The starting design is a nanobody modelled against the mitotic checkpoint protein BUB3.3 of Arabidopsis thaliana, which it meets with CDR2 and CDR3.

Target sequence: MSGDRLEFENPIEDAVSRLRFSPQSNNLLVASWDSYLRLYDVESSSLSLELNSQAALLDCCFENESTSFTSGSDGFIRRYDLNAGTVDTIGRHDDISTSIVYSYEKGEVISTGFDEKIKFWDTRQRESLVFSTDAGGAVGCVTVSGNNLVVCVDASMHIYDLRNLDEAFQSYASQVEVPIRCITSVPYSRGYAVGSVDGRVAVDFPNTSCSSEIKYSFRCHPKSRNGRLDGVCINAIEFSPCGSGTFVTGDNEGYVISWNAKSRRRLNELPRYSNSIASLAFDHTGELLAIASSHTYQDAKEKEEAPQVFIHRL

Starting nanobody: QVQLQESGGGLVQPGGSLRLSCAASGGTFSSYAMSWVRQAPGEGREWVSSISWQGQETWYADSVKGRFTIARDNVKNTLYLLMDSLKSDDTAVYYCAKHKYGIPQADFDHWGQGTQVTVSS

Predicted complex (target, then binder):
Amino acid sequence: MSGDRLEFENPIEDAVSRLRFSPQSNNLLVASWDSYLRLYDVESSSLSLELNSQAALLDCCFENESTSFTSGSDGFIRRYDLNAGTVDTIGRHDDISTSIVYSYEKGEVISTGFDEKIKFWDTRQRESLVFSTDAGGAVGCVTVSGNNLVVCVDASMHIYDLRNLDEAFQSYASQVEVPIRCITSVPYSRGYAVGSVDGRVAVDFPNTSCSSEIKYSFRCHPKSRNGRLDGVCINAIEFSPCGSGTFVTGDNEGYVISWNAKSRRRLNELPRYSNSIASLAFDHTGELLAIASSHTYQDAKEKEEAPQVFIHRL
Amino acid sequence: QVQLQESGGGLVQPGGSLRLSCAASGGTFSSYAMSWVRQAPGEGREWVSSISWQGQETWYADSVKGRFTIARDNVKNTLYLLMDSLKSDDTAVYYCAKHKYGIPQADFDHWGQGTQVTVSS
């Protein structure tokens, strides 16, 4: 296992659902099913905040250094004042709220839920809910980049233009052809990288007219003498922010692998973690990678160790 | 606390149909996800199907897709499993179960007593 393990005042007692670095600092959010939202200052190696939110947390995001949000198992969307150490609710889904992201272009929080809705929240307004639309099915993962919101339903990307939300979403069939588990935007293009439940990665370029943006796919674990690595779910995929084309994958067997999307080469593989890789996050400089080694409740038939978070220096 | 009671099991011929019910009490049924889990003689428990707390999302094990339908009635606080095209491999005790935290991927924290389904010619 690589990197420095983080220590918490209340040990993490159930799945880590999401890690997020601040876009401006080395502050790290850790969302967990144990109901705690944790804020860790990686620069000083110190825990800044642990807040019991009274529901399992499925996702989190930063608005800025002082404000963050979570989606919860009780459907509530919660807002956190990270300086005061307080939490309140701004609204809810009519079922479990599954994903939450922040759009800096719109200044809005965007959430999805098992009610198959996408909801838009603007806390600058008297009533936070400002728009709601259909997701078009069961959402597996979400990303936002510029004016595009991408919501993955099965093997399809449902692409919403944030400038024209009244229009129907565009549907794009991913090359993986099986359910998409994770998605991230390619930072130097209009492309997206996806990881599938069966261990494939695809780099897709919806609506590209650029001849150098050629879609491709591959398996993270090529066939080997040990066939157990075939079909291993890709739980997390993240690009380094530095524009080199480096991205990382984390899978359900505890492997973290780095790749280059431009050269299409496998770069490096970290020593295997004891639990599944539930989440990955780069800090804003690309010098740090946060790694959640945590049970994901996928196909696991044996005990896994307690969830842990590591900081790997690149 | 939450109590779960299954009913509707019985003996049925291969290719037949059966509807299981699970009555829930002692909690707020509409606020948590539910599952059906089965256990064949001498085997471990096998997850069959799950449903979200409002019923808009459903999940099925590959072995039952297209043959079984999970449903819930939040007015009657009842979970259902409609089983069609039954096979001998479906013979098991069927349990309804509540998910920890209400999350359909989470472990189970409450179980019913079970109802026997037997598929034989």

Residues are numbered sequentially along each chain, not by an antibody scheme. In CDR2, binder S52, W53 and Q54 hydrogen-bond to target D95, while binder Q56, E57 and W59 cover a partly greasy, partly acidic patch made of target F114, D115, E116 and A138. CDR3 gathers around target W33 and reaches target D14, F114 and Y297.

Nothing here is measured: structures are predicted, and each change is judged by how the model rates the interface. Each round makes substitutions in the binder and is compared with the parent, the best design so far.

Round 1 tries G55H+E57W+W59L. In the parent, G55 grazes target D95, E57 lies against target F114, E116 and A138, and W59 rests on target F114. The variant is predicted to bind far worse, and the model cannot place it reliably. Added bulk at 55 and 57 may crowd the loop, or the lost ring at 59 may matter, but these effects cannot be separated.

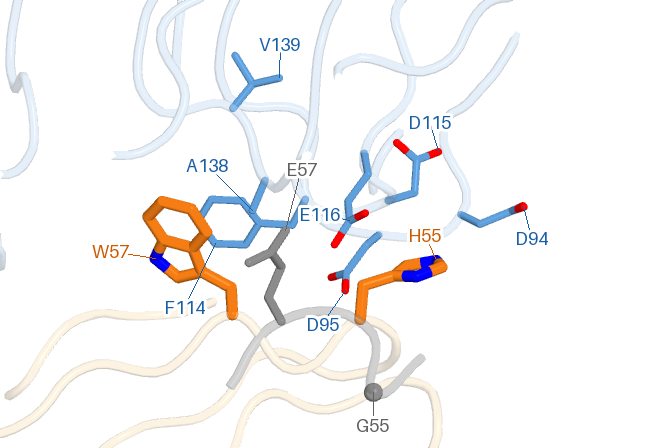
E57W and G55H near target D95, F114, E116 and A138, with old side chains in gray, new ones in orange and target residues in blue. In every panel, a dashed line is a polar contact in that particular model; the discussion ignores those that don't recur across predictions.

Round 2 combines Q54K+Y101N+Q105F. The backbone of Q54 hydrogen-bonds to target D95, Y101 bonds to target D14 and leans on target W33 and A56, and Q105 only brushes target W33, F114 and Y297. By the model, this design is much less likely to bind. It has no trustworthy pose, so contacts cannot tell us which substitution is responsible.

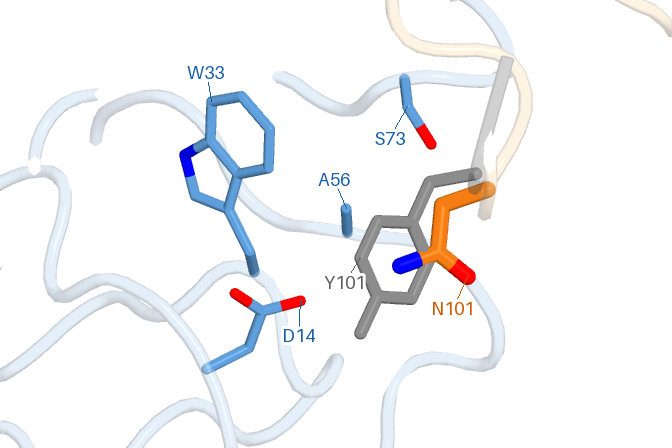
Y101N beside target D14, W33, A56 and S73.

Round 3 makes W53K+W59L+Q105M. W53 lies across target D94, D95 and I96, W59 covers target F114, and Q105 makes only glancing contact. Together the substitutions are predicted to destabilize the complex severely, leaving no clear binding mode. Lysine might seem suited to an acidic surface, but its charge may be a poor exchange for the broad aromatic faces removed here.

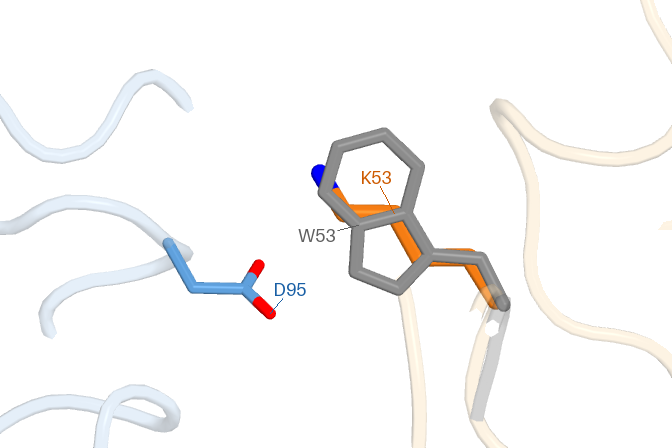
W53K with target D95, the old binder overlaid on the new pose.

Round 4 introduces Q56R+E57I+W59F. Q56 touches target D115, while E57 and W59 share target F114, with the carboxylate of E57 close to that of target E116. The variant is predicted to bind better and becomes the parent.

All three new side chains keep their predecessors' partners. Elsewhere, binder W53 gains a hydrogen bond to the backbone of target S73, binder Q54 reaches target D94, and binder K100 loses its salt bridge to target D14. Isoleucine plausibly removes a repulsion while offering a nonpolar surface to the target's phenyl ring, and arginine suits the acidic surroundings. The credit belongs to the set as a whole.

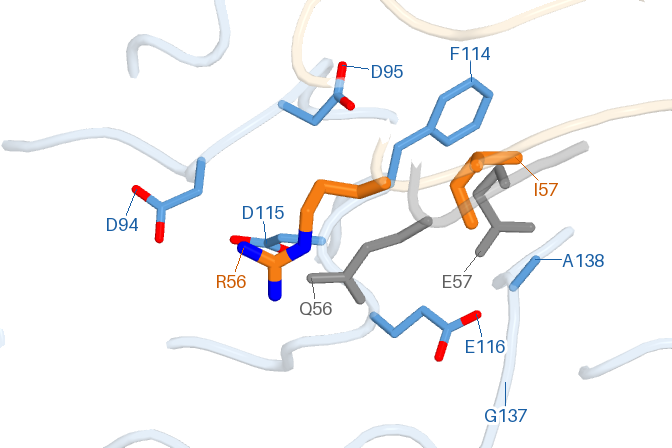
E57I and Q56R against target F114, D115, E116 and A138.

Round 5 tests I57E+F59W+A106Q. I57 contacts target F114, E116 and A138, F59 contacts target F114, and A106 sits against target W33. Predicted binding is far worse, with no dependable placement. Restoring the starting residues at 57 and 59 presumably brings back the charge repulsion, and glutamine may be too large for the alanine's space.

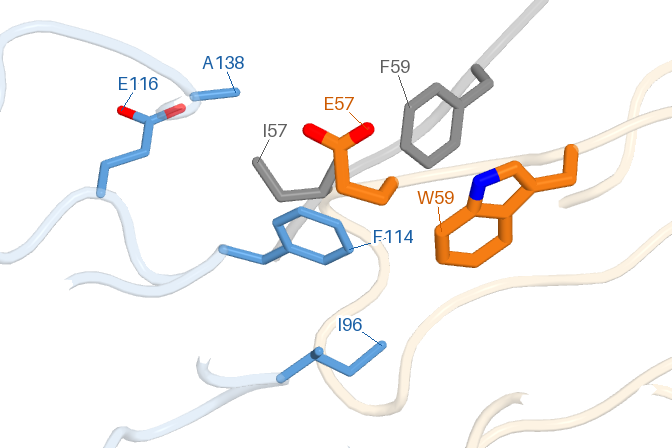
I57E and F59W near target I96, F114, E116 and A138.

Round 6 applies W53Y+I57E+F59W, repeating the two reversions beside target F114. In the parent, W53 bonds to the backbone of target S73 and spreads over target D74, D94, D95 and I96. The model finds this variant much less likely to bind and cannot settle its position. Tyrosine may not reproduce the reach and bonding geometry of the indole, though the reversions cloud that reading.

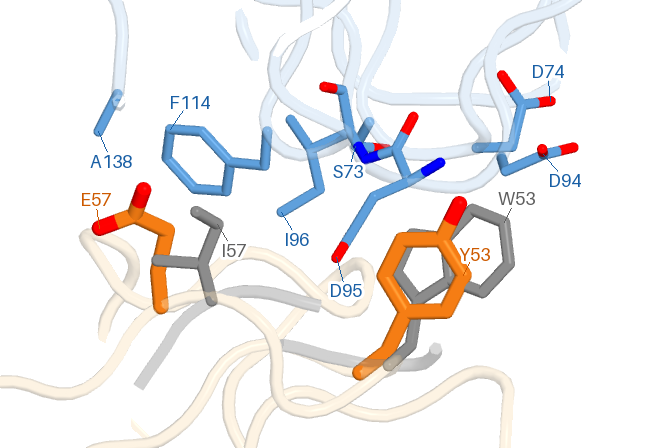
W53Y and I57E with target S73, D74, D95, I96 and F114.

Round 7 is I57E+F59W+I103F, which joins the same pair to a change at I103, a residue nestled against target W33 and S73. The set is predicted to destabilize the complex greatly. No reliable pose emerges, so crowding by the larger ring is only a possibility.

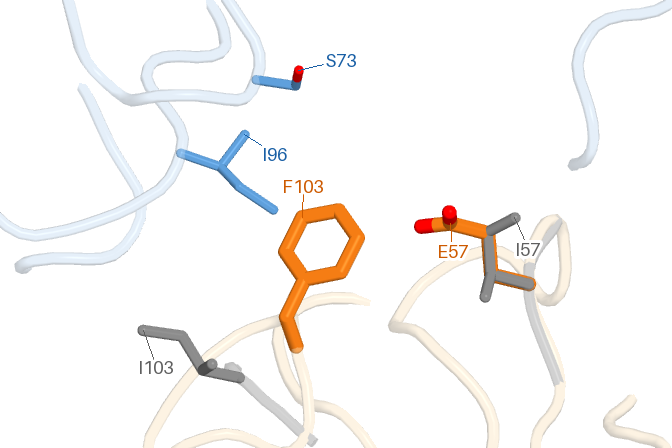
I103F and I57E with target S73 and I96, the old binder overlaid on the new pose.

Round 8, I57E+F59W+I103V, instead shortens the isoleucine that touches target W33 and S73. This design too is predicted to bind far worse, and its placement is uncertain. When larger and smaller side chains fare alike, suspect what the variants share: I57E+F59W may be masking any preference at 103.

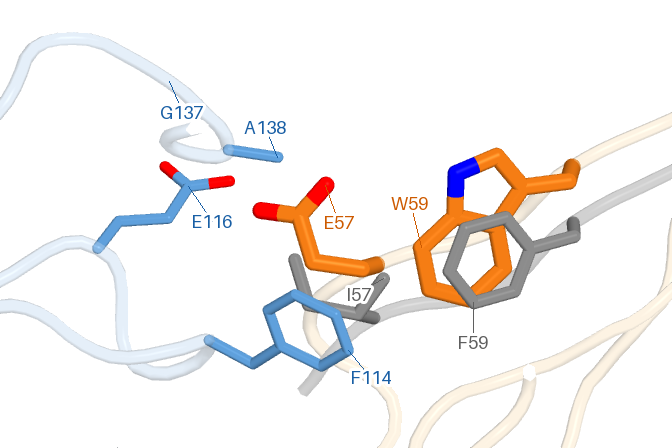
I57E and F59W beside target F114, E116, G137 and A138.

Round 9 makes R56D+I57E+F59W, adding to that pair a charge reversal at R56, which rests on target D115. Binding becomes much less likely by the model, with no convincing arrangement of the chains. Acids at both 56 and 57 would face target D115 and E116, so repulsion is a reasonable inference. The round 4 design remains the parent.

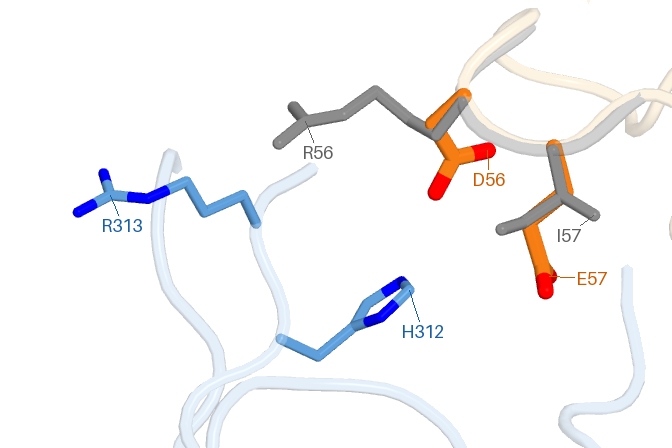
R56D and I57E with target H312 and R313, the old binder overlaid on the new pose.

Round 10 changes a single residue, Q54S. The glutamine lies against target D94 and D95 and bonds to the latter through its backbone. The variant is predicted to bind far better and is carried forward.

Serine keeps the backbone bond and adds a side-chain hydrogen bond to target D95, while giving up target D94. Binder P104 also comes into contact with target I96. A short hydroxyl can probably meet the carboxylate with little loss of freedom, whereas glutamine is longer and more flexible. Here the gain can be assigned to one substitution.

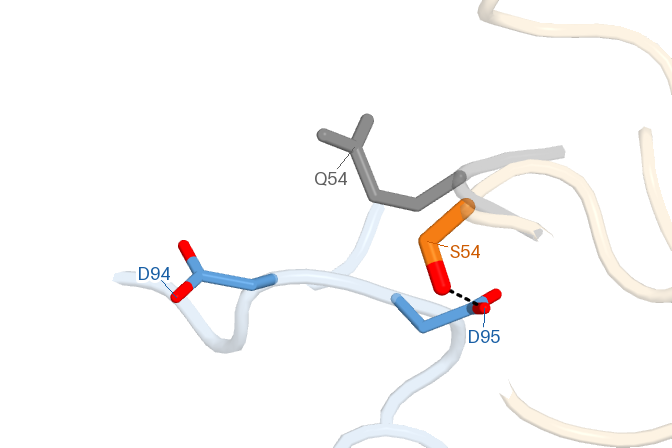
Q54S next to target D94 and D95.

Round 11 tries S52R, at another serine that hydrogen-bonds to target D95. This substitution is predicted to destabilize the complex badly, and the model no longer finds a credible pose. The likely problem is size: an opposite charge is of little use if the side chain cannot fit where the hydroxyl sits.

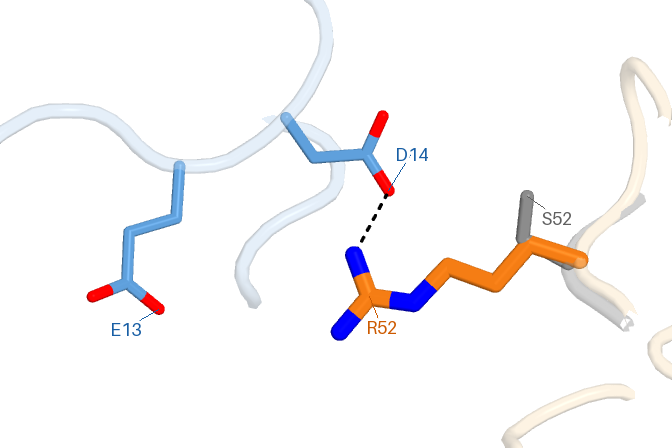
S52R with target E13 and D14, the old binder overlaid on the new pose.

Round 12 pairs W53N+I57K. In this parent, W53 bonds to target S73 and D95 and covers target D74 and D94, while I57 touches target F114 and E116. By the model, the result is much less likely to bind.

K57 does form a salt bridge with target E116, but N53 hardly reaches the target. Binder R56 loses a hydrogen bond to the backbone of target D115, binder F59 leaves target F114, and binder P104 leaves target I96. The new ion pair apparently cannot pay for this wider loosening, though neither substitution is tested alone.

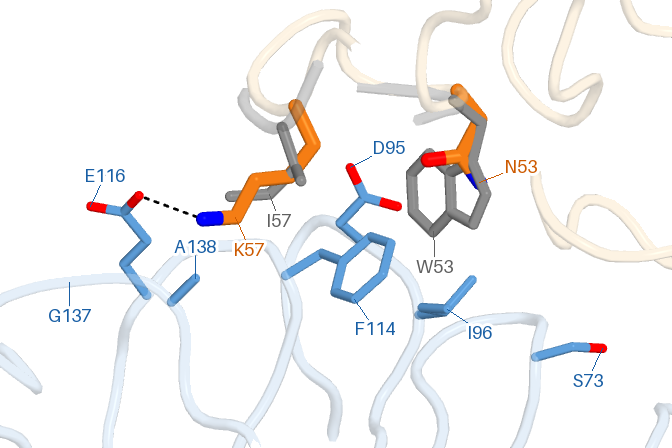
W53N and I57K among target S73, D95, I96, F114 and E116.

Round 13 brings Q105W+D107R. Q105 just skims target Y297, and D107 rests on that same tyrosine, near the like charge of target E304. The pair is predicted to stabilize the complex, and this design becomes the parent.

W105 now lies among target W33, I96, F114 and Y297, and R107 keeps the tyrosine contact while forming a salt bridge with target E304. Binder K100 regains its bridge to target D14, although binder R56 loses its backbone partner at target D115 and binder P104 parts from target I96. Filling a hydrophobic hollow and turning repulsion into attraction probably both help, in unknown shares.

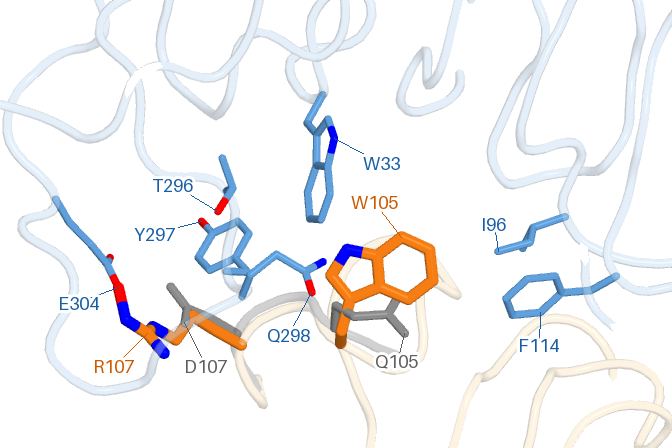
Q105W and D107R with target W33, I96, F114, Y297 and E304.

Round 14 examines Y101N alone. The tyrosine hydrogen-bonds to target D14, contacts target W33 and A56, and bonds through its backbone to target S73. Predicted binding is essentially unchanged, and the parent is kept.

N101 retains the contacts with target A56 and S73. Meanwhile, binder K100 gains a hydrogen bond to target Y297 and a salt bridge to target E304, and binder R107 bonds to the backbone of target E302, which may offset the missing ring. The loss in round 2 may therefore reflect the accompanying substitutions or that round's different parent.

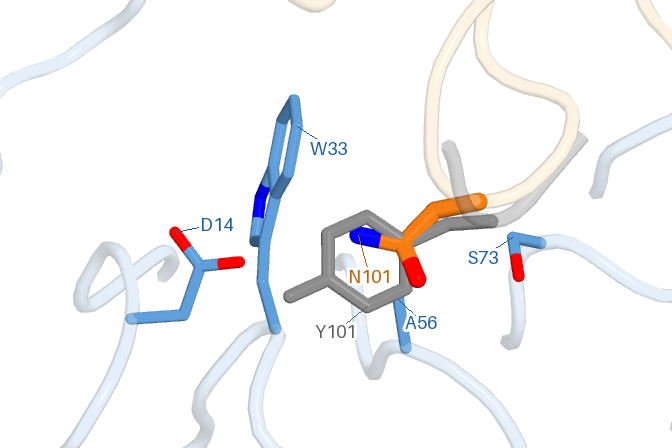
Y101N with target D14, W33, A56 and S73.

The best design overall comes from round 13. It carries Q54S+Q56R+E57I+W59F+Q105W+D107R, has a confidently modelled interface, and is predicted to bind far better than the start.

Final nanobody: QVQLQESGGGLVQPGGSLRLSCAASGGTFSSYAMSWVRQAPGEGREWVSSISWSGRITFYADSVKGRFTIARDNVKNTLYLLMDSLKSDDTAVYYCAKHKYGIPWARFDHWGQGTQVTVSS

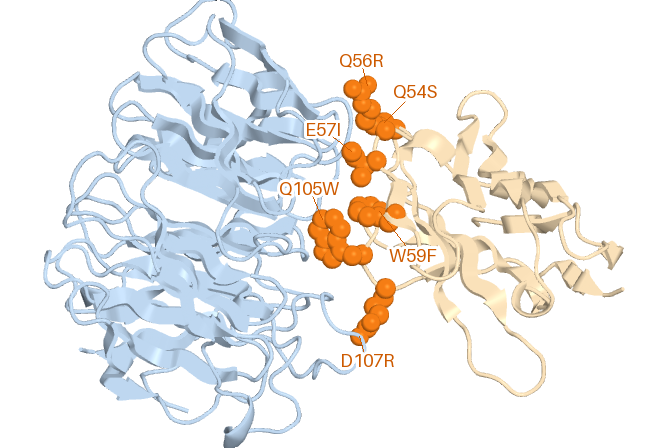
The final complex, with the target in pale blue, the binder in pale orange and side chains that differ from the start as orange spheres.

Around target D95, the predictions favor small hydrogen-bond donors at binder positions 52 and 54, flanking a tryptophan at 53. Over target F114 they favor nonpolar I57 and F59 together with R56, which forms a salt bridge to target E116 in the final model. In CDR3 they favor a large aromatic at 105, between target W33, I96, F114 and Y297, combined with a positive charge at 107 facing target E304. Binder K100 pairs with target D14, and binder I103, P104 and A106 complete the nonpolar surface, though none of these is tested alone. Position 101 accepts tyrosine or asparagine in the final background.

The predictions disfavor a bulky arginine at 52, combinations that replace W53, and combinations that put acids at 56 or 57 opposite target D115 and E116. On this target, the model prefers close hydrophobic packing on the exposed aromatics, short donors at the central aspartate, and positive charge where there is room for it.